Engineer: The target is a reactive intermediate/imine deaminase from Actinomycetota: MVCHMTIIHSSPSASAALEQFDIKNSTAIQVGDLYFFSGMTAIDLETFEVTGGDLATQARVALENFGLMLEDMGLSLDHVIKVNTQLTDVSEFATWNEVFLDVFEAPYPCRTTVGAPLVVGDIEVEIIAATTPRR

The starting design is a 70-residue minibinder: SKNYSGNVVSLFTLIAIAGLIKELMAIAEEQGNKKALKELEELAQAFKSGSMHPEEIYERLQEIERRLNQ

The predicted pose of the binder on its target:
């Protein structure tokens, strides 16, 4: 059986930036009932300005960005089944955990959180979503 | 130069860098700052060609941003 694969494109302004600088990545790819997203940082999706502030602020912006992208596909954060997170400072895991528990509702997505150096910001989030919501 | 083998670079990291280059070019042009424009054009070319690591590009962009906002 061949699963259908659909490339999910960024907004017109983000797509223009990708083309201008020859950036070769997909924003998201749908394979069957699953959606795989590129990693997200705390930026404004229209201006690309990086949000400063504490980890909690950055985490909320990154998750809200995914919420906006999911809405464009007829989905919501309730469709997120896996959350991979990279923190520049793993001692702040408790702060990240509070945001996670506030943004998502039970049954919670699967998740993995690791420490890693980042070029931009203090947190980067990657999700997998499904057409069937968790709740 | 630095070893970036552990640094994470995602699509939206690259988009953030692209956006910052464009924003700073607009500010530098409005200010008539030809020196900053030349620096930004060189960084944009390095970013597009991949001749400079994204972290180094981002660091230099932040330095230029500080100068333009003075």
């Amino acid at each position: 059986m061949v699963c259908h694969m659909t490339i999910i494109h960024s907004s017109p302004s983000a797509s223009a930036a990708l083309e201008q600088f020859d950036i070769k990545n997909s924003t998201a790819i749908q394979v069957g009932d699953l959606y795989f997203f590129s990693g997200m940082t705390a930026i404004d999706l229209e201006t690309f300005e990086v949000t400063g502030g504490d980890l909690a602020t950055q985490a909320r912006v990154a998750l809200e960005n995914f919420g906006l992208m999911l809405e464009d596909m007829g989905l919501s954060l309730d469709h997120v089944i896996k959350v991979n997170t990279q923190l520049t400072d793993v001692s702040e895991f408790a702060t990240w955990n509070e945001v996670f528990l506030d943004v998502f509702e039970a049954p919670y997505p699967c998740r993995t959180t690791v420490g890693a150096p980042l070029v931009v910001g203090d947190i980067e989030v990657e999700i997998i979503a499904a057409t069937t919501p968790r709740r | 130069s630095k070893n970036y083998s552990g640094n994470v670079v995602s699509l939206f990291t690259l988009i953030a860098i692209a956006g910052l280059i464009k924003e700073l070019m607009a500010i530098a042009e409005e200010q008539g700052n030809k020196k900053a424009l030349k620096e930004l054009e060189e960084l944009a070319q390095a970013f597009k060609s991949g001749s400079m690591h994204p972290e180094e590009i981002y660091e230099r962009l932040q330095e230029i941003e500080r100068r333009l906002n003075q």

How does it sit?

Analyst: Every structure and binding effect here is predicted, not measured. In the binder's opening loop, V8 makes a backbone hydrogen bond with target P117, and S10 hydrogen-bonds to target G39 and E124. Helix 1 lays L11, F12, L14 and I15 against a largely nonpolar surface. Binder A18, I21 and K22, with F47 and K48 from helix 2, surround target F21. In helix 3, E55 and Y58 rest on target V119.

Engineer: Real talk, is S10→H bad news for binding?

Analyst: Yes, predicted binding suffers. The loop serine hydrogen-bonds to target E124 and the backbone of target G39. The variant has no reliable pose, but histidine is probably too bulky to keep that arrangement.

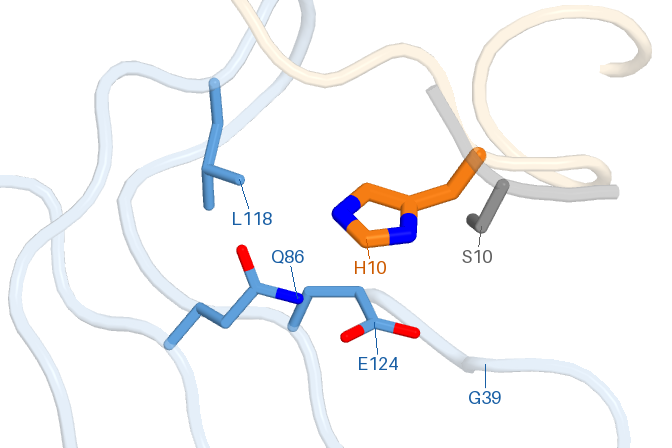
S10→H near target G39 and E124, with the old side chain gray, the new one orange and target residues blue. These views use one predicted model apiece and draw its polar contacts as dashes; the discussion ignores those that don't recur across predictions.

Engineer: Gain, loss or no change from K22→G with F47→M?

Analyst: A predicted loss. Both original residues touch target F21, and F47 also meets target I23. The new contacts are uncertain. Glycine may loosen helix 1, and methionine gives up an aromatic ring, but their effects cannot be separated.

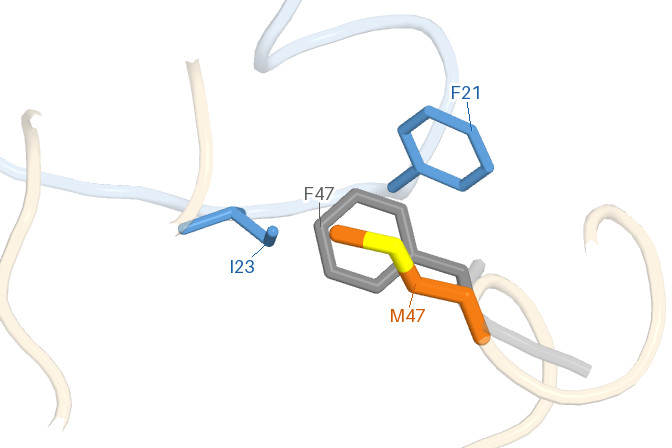
F47→M beside target F21 and I23.

Engineer: How does F12→L compare with the baseline in affinity?

Analyst: It is predicted to fall far short. On helix 1, F12 reaches target T27, M40, I43, L45 and M69. The variant cannot be placed with confidence; perhaps branched leucine fits this site poorly and offers no polar bonds in exchange.

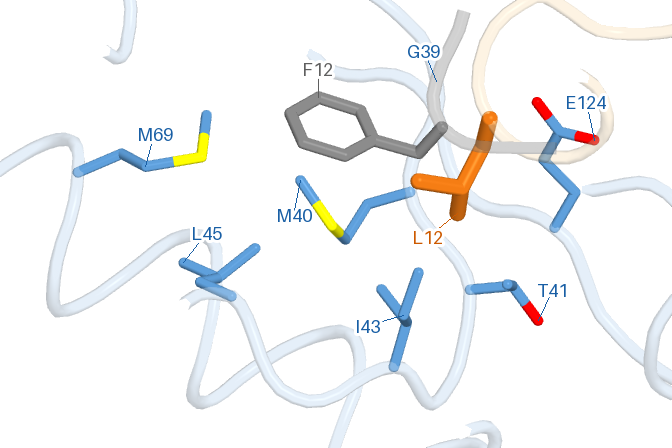
F12→L among target M40, I43, L45 and M69.

Engineer: Is L14→V with A16→S bad news?

Analyst: Yes, modelled binding suffers badly. In helix 1, L14 rests on target I23, while A16 grazes target I43, F48 and V50. No dependable pose emerges. Valine has less reach, serine is polar, and both favor helices less than the residues they replace, so either could be responsible.

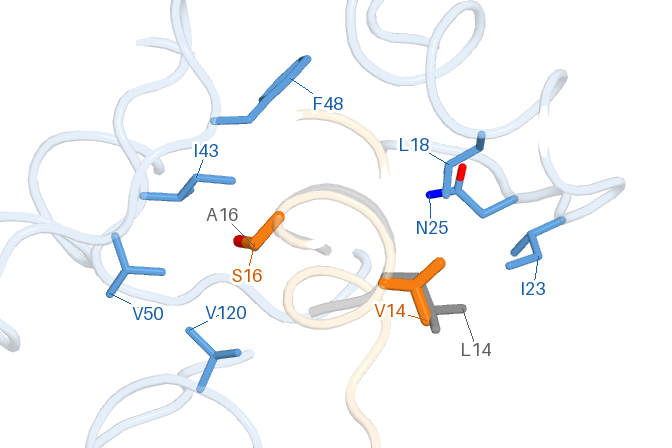
L14→V and A16→S near target I23, I43, F48 and V50.

Engineer: Gain, loss or no change from I15→M with I21→Y?

Analyst: A computed loss. These helix 1 isoleucines cover nonpolar side chains: I15 meets target L18 and F48, and I21 meets target F21. The replacements may fit less neatly, though without a trustworthy pose the cause stays open.

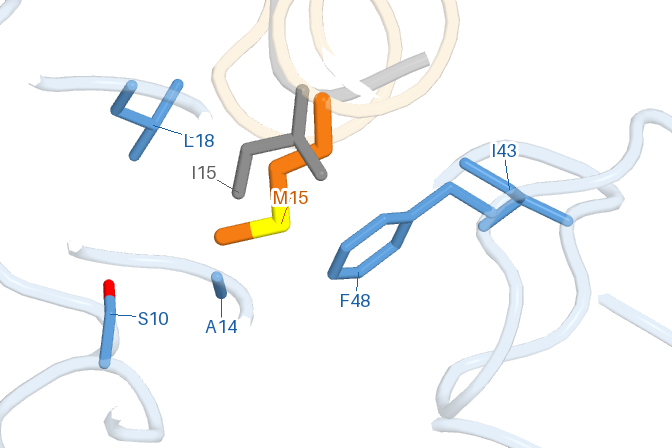
I15→M near target A14, L18 and F48.

Engineer: How does E55→A measure up against the baseline?

Analyst: It outperforms it in predicted affinity and becomes the new baseline. Alanine keeps the helix 3 contact with target V119, and binder N7 gains a hydrogen bond to the backbone of target L118. A small nonpolar group plausibly suits that valine better than a charged one.

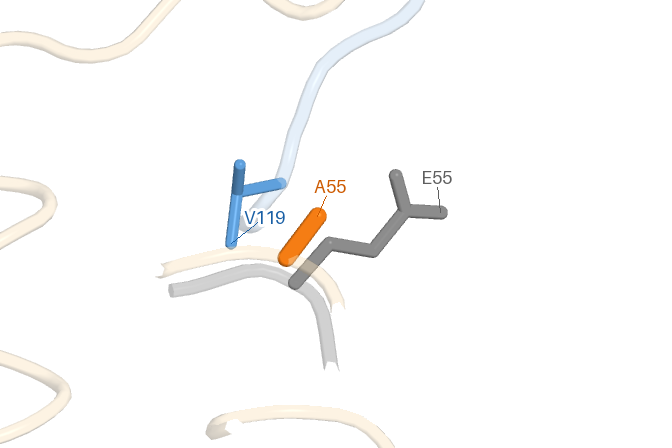
E55→A beside target V119.

Engineer: Does K22→T hurt binding?

Analyst: No, the prediction is neutral, so the baseline stays. The helix 1 lysine lies against target Q20 and F21, which threonine only brushes. That packing appears to contribute little.

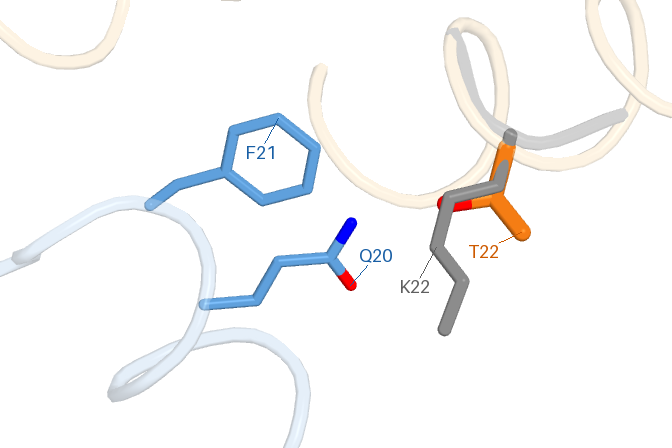
K22→T beside target Q20 and F21.

Engineer: Gain, loss or no change from S10→D, A44→L and A55→G together?

Analyst: A large predicted loss. Aspartate loses serine's hydrogen bonds to target G39 and E124 and puts a negative charge near that glutamate. Binder L44, like the alanine, hardly reaches target F21, and G55 retains little contact with target V119. Binder I21 and K48 also lose their packing. Charge repulsion is a plausible contributor, but it is not isolated.

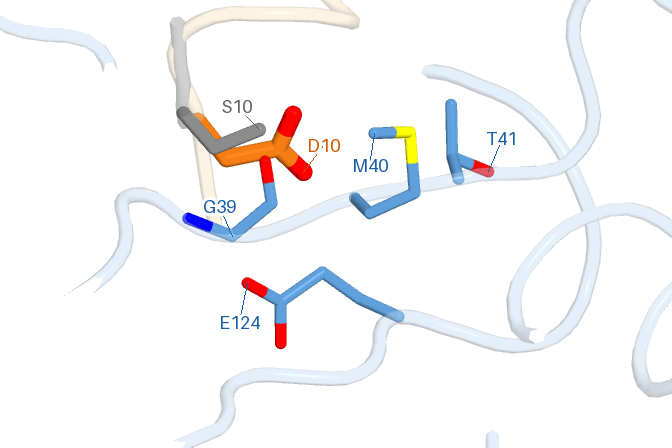
S10→D near target G39 and E124.

Engineer: Where does S10→Y with G19→I stand against the baseline?

Analyst: Far below it in computed affinity. Binder S10 normally bonds to target G39 and E124, and G19 in helix 1 just skims target F48. Both swaps add considerable bulk, so crowding is possible, but there is no reliable pose to confirm it.

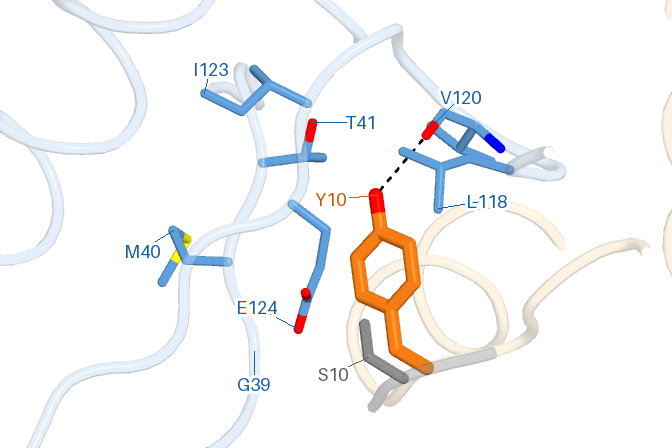
S10→Y near target G39, M40, T41 and E124.

Engineer: Is I15→R with A18→T bad news for binding?

Analyst: Yes, expected binding drops sharply. In helix 1, I15 contacts target L18 and F48, and A18 contacts target F21. Where the replacements settle is unclear. Burying arginine's charge among nonpolar groups could be costly, and threonine may also disturb the helix.

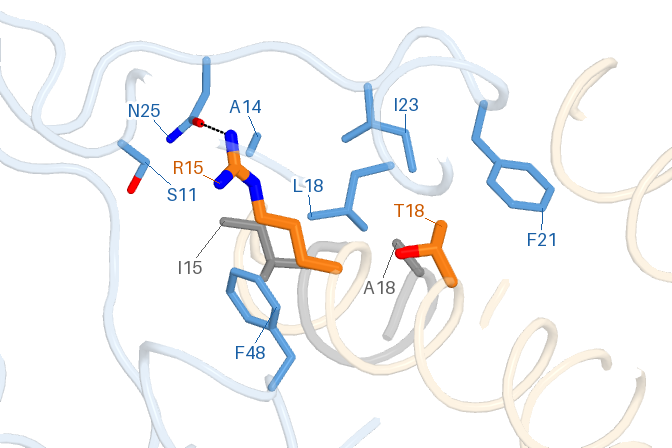
I15→R and A18→T near target L18, F21 and F48.

Engineer: Gain, loss or no change from A44→F with F47→I?

Analyst: A modelled loss. On helix 2, F44 now sits against target F21, but I47 gives up the old ring's contacts with target F21 and I23. Helix 1 contacts rearrange, with both gains and losses, and binder I21 and K48 leave target F21. The added ring apparently cannot make up for what is lost.

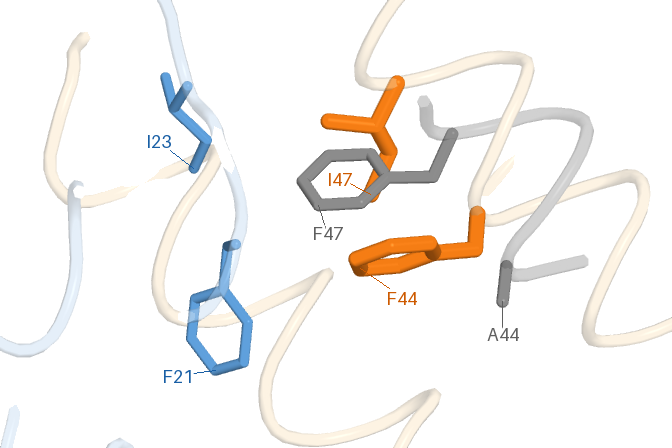
F47→I and A44→F beside target F21 and I23.

Engineer: How does N7→Y with I15→L compare with the baseline?

Analyst: It is predicted to bind better, and both swaps carry forward. In the loop, tyrosine gives up asparagine's hydrogen bond but extends the packing from target P117 to L118 and V119. Leucine keeps target F48 and trades target L18 for A14, while binder F12 picks up target S38. Broader nonpolar coverage may help, though neither swap can be credited alone.

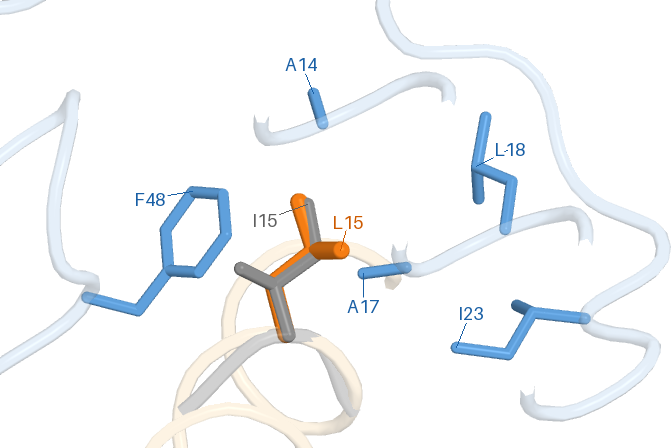
I15→L near target A14, L18 and F48.

Engineer: Real talk, is A44→K bad news?

Analyst: No, it is neutral for predicted binding, and the baseline keeps alanine. Lysine reaches from helix 2 to lie against target F21, which alanine scarcely meets, but the extra contact brings no clear benefit.

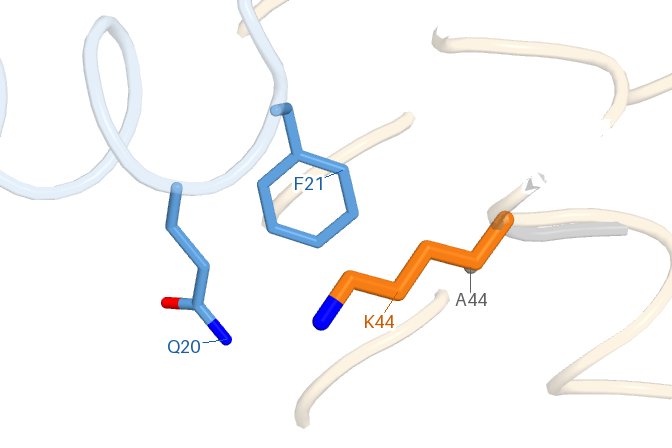
A44→K beside target Q20 and F21.

Engineer: Gain, loss or no change from L15→E with A55→W?

Analyst: A large computed loss. Binder L15 sits against target A14 and F48, and A55 now lightly touches target V119. The variant's placement is uncertain. Glutamate may pay for entering a nonpolar patch, as arginine might, and tryptophan may crowd the helix 3 contact.

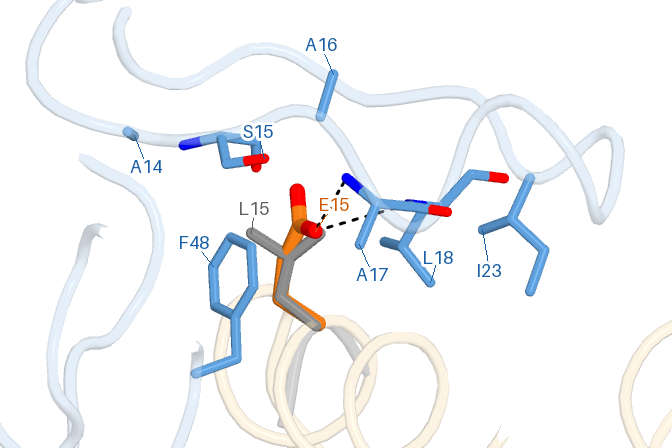
L15→E near target A14, L18 and F48.

Engineer: How does K22→M fare against the baseline?

Analyst: It matches it closely in predicted affinity and is not kept. Methionine touches target F21 as lysine does. Binder L15 gains target L18, while F12 loses target S38. As with threonine, the charge here seems dispensable.

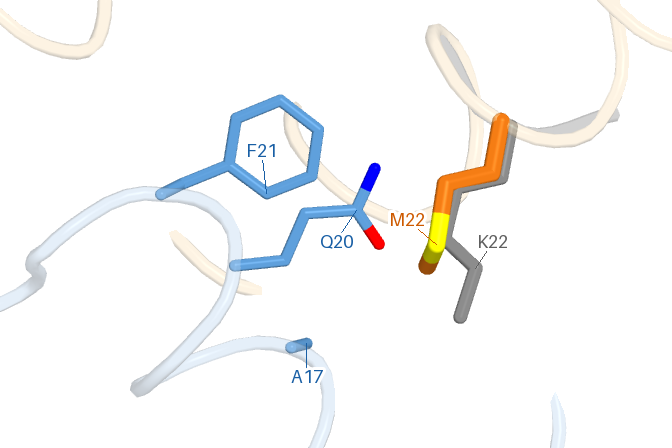
K22→M near target A17, Q20 and F21.

Engineer: Is A16→V bad for binding?

Analyst: No, modelled binding is about the same, so alanine stays. On helix 1, valine keeps alanine's contact with target V120 and adds target F48 and V50. There seems to be room, but the contacts do not explain why filling it gains nothing.

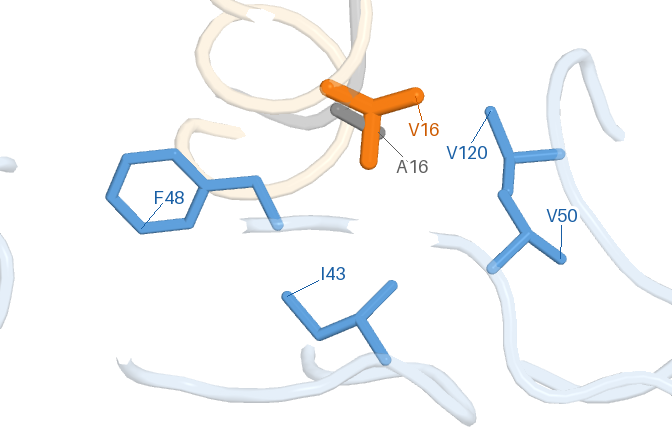
A16→V among target F48, V50 and V120.

Engineer: Gain, loss or no change from F12→S, E23→R and A44→K together?

Analyst: A predicted gain, and all three enter the baseline. Serine gives up most of the ring's packing, keeping target M40, but hydrogen-bonds to the backbones of target G39 and T41; binder S10 loses its own bond to target G39. On helix 1, where E23 has no lasting contact, R23 bonds to the backbone of target T47 and lies against the oppositely charged target E49. Binder K44 meets target F21.

Since A44→K alone is neutral, the gain probably involves the other swaps, in unknown shares. Serine's hydrogen bonds may explain why it is accommodated where leucine is not.

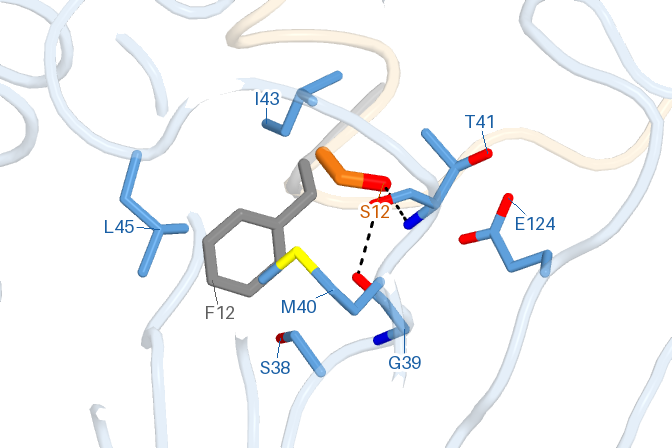
F12→S near target G39, M40 and T41.

Engineer: How does A18→Y compare with that baseline?

Analyst: It comes out level in expected affinity and is not adopted. Alanine on helix 1 touches only target F21. Tyrosine adds target A17, Q20 and F48, with a hydrogen bond to that glutamine, and binder L15 gains target I43. However, binder K22 leaves target F21 and K48 leaves target D22, which may offset those additions.

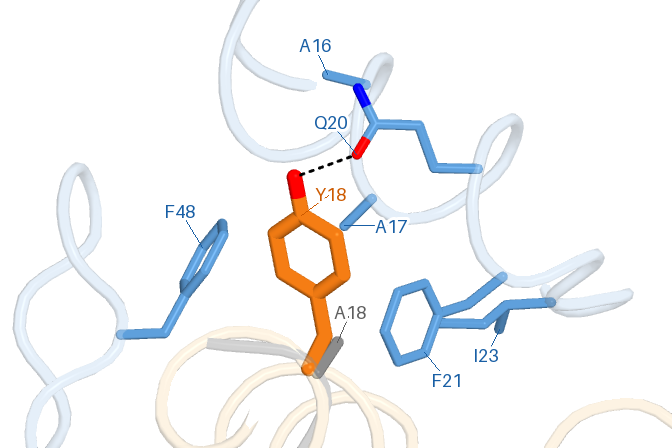
A18→Y among target A17, Q20, F21 and F48.

Engineer: Which design comes out best overall?

Analyst: The one carrying N7→Y, F12→S, I15→L, E23→R, A44→K and E55→A. It is predicted to bind far better than the start, with a confidently modelled interface. Its sequence is: SKNYSGYVVSLSTLLAIAGLIKRLMAIAEEQGNKKALKELEELKQAFKSGSMHPAEIYERLQEIERRLNQ

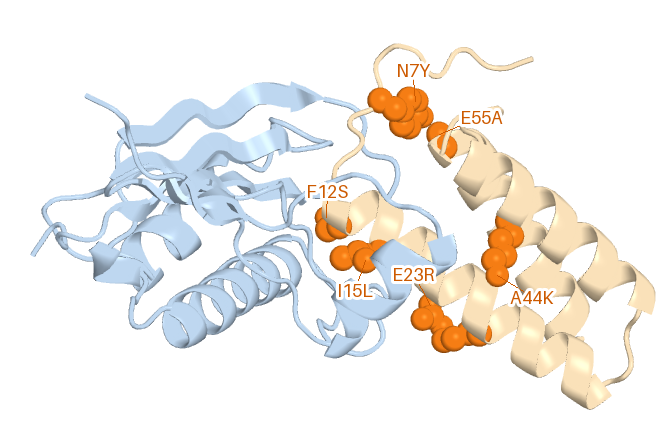
The final complex, with the target pale blue, the binder pale orange and side chains that differ from the start as orange spheres.

Engineer: What does this target want from a binder?

Analyst: The predictions favor small hydrogen-bonding side chains near target G39, T41 and E124, flanked by nonpolar packing. Serines at binder positions 10 and 12 supply those bonds, although the support for S12 comes from a combined variant, as does that for R23 beside target E49.

Along target P117 to V120, the favored design uses aromatic Y7 and Y58, the backbone bond from V8, and a small, uncharged A55. Binder L11, L14 and L15 provide aliphatic packing, while I21 and aromatic F47 help enclose target F21. Binder positions 16, 18, 22 and 44 tolerate some variation, but extra contacts there bring no clear predicted gain.

The predictions argue against histidine at binder position 10 and leucine at 12. With less certainty, because the swaps come in combinations, they also disfavor tyrosine or aspartate at 10, either charge at 15, shortening L14 and removing the ring of F47.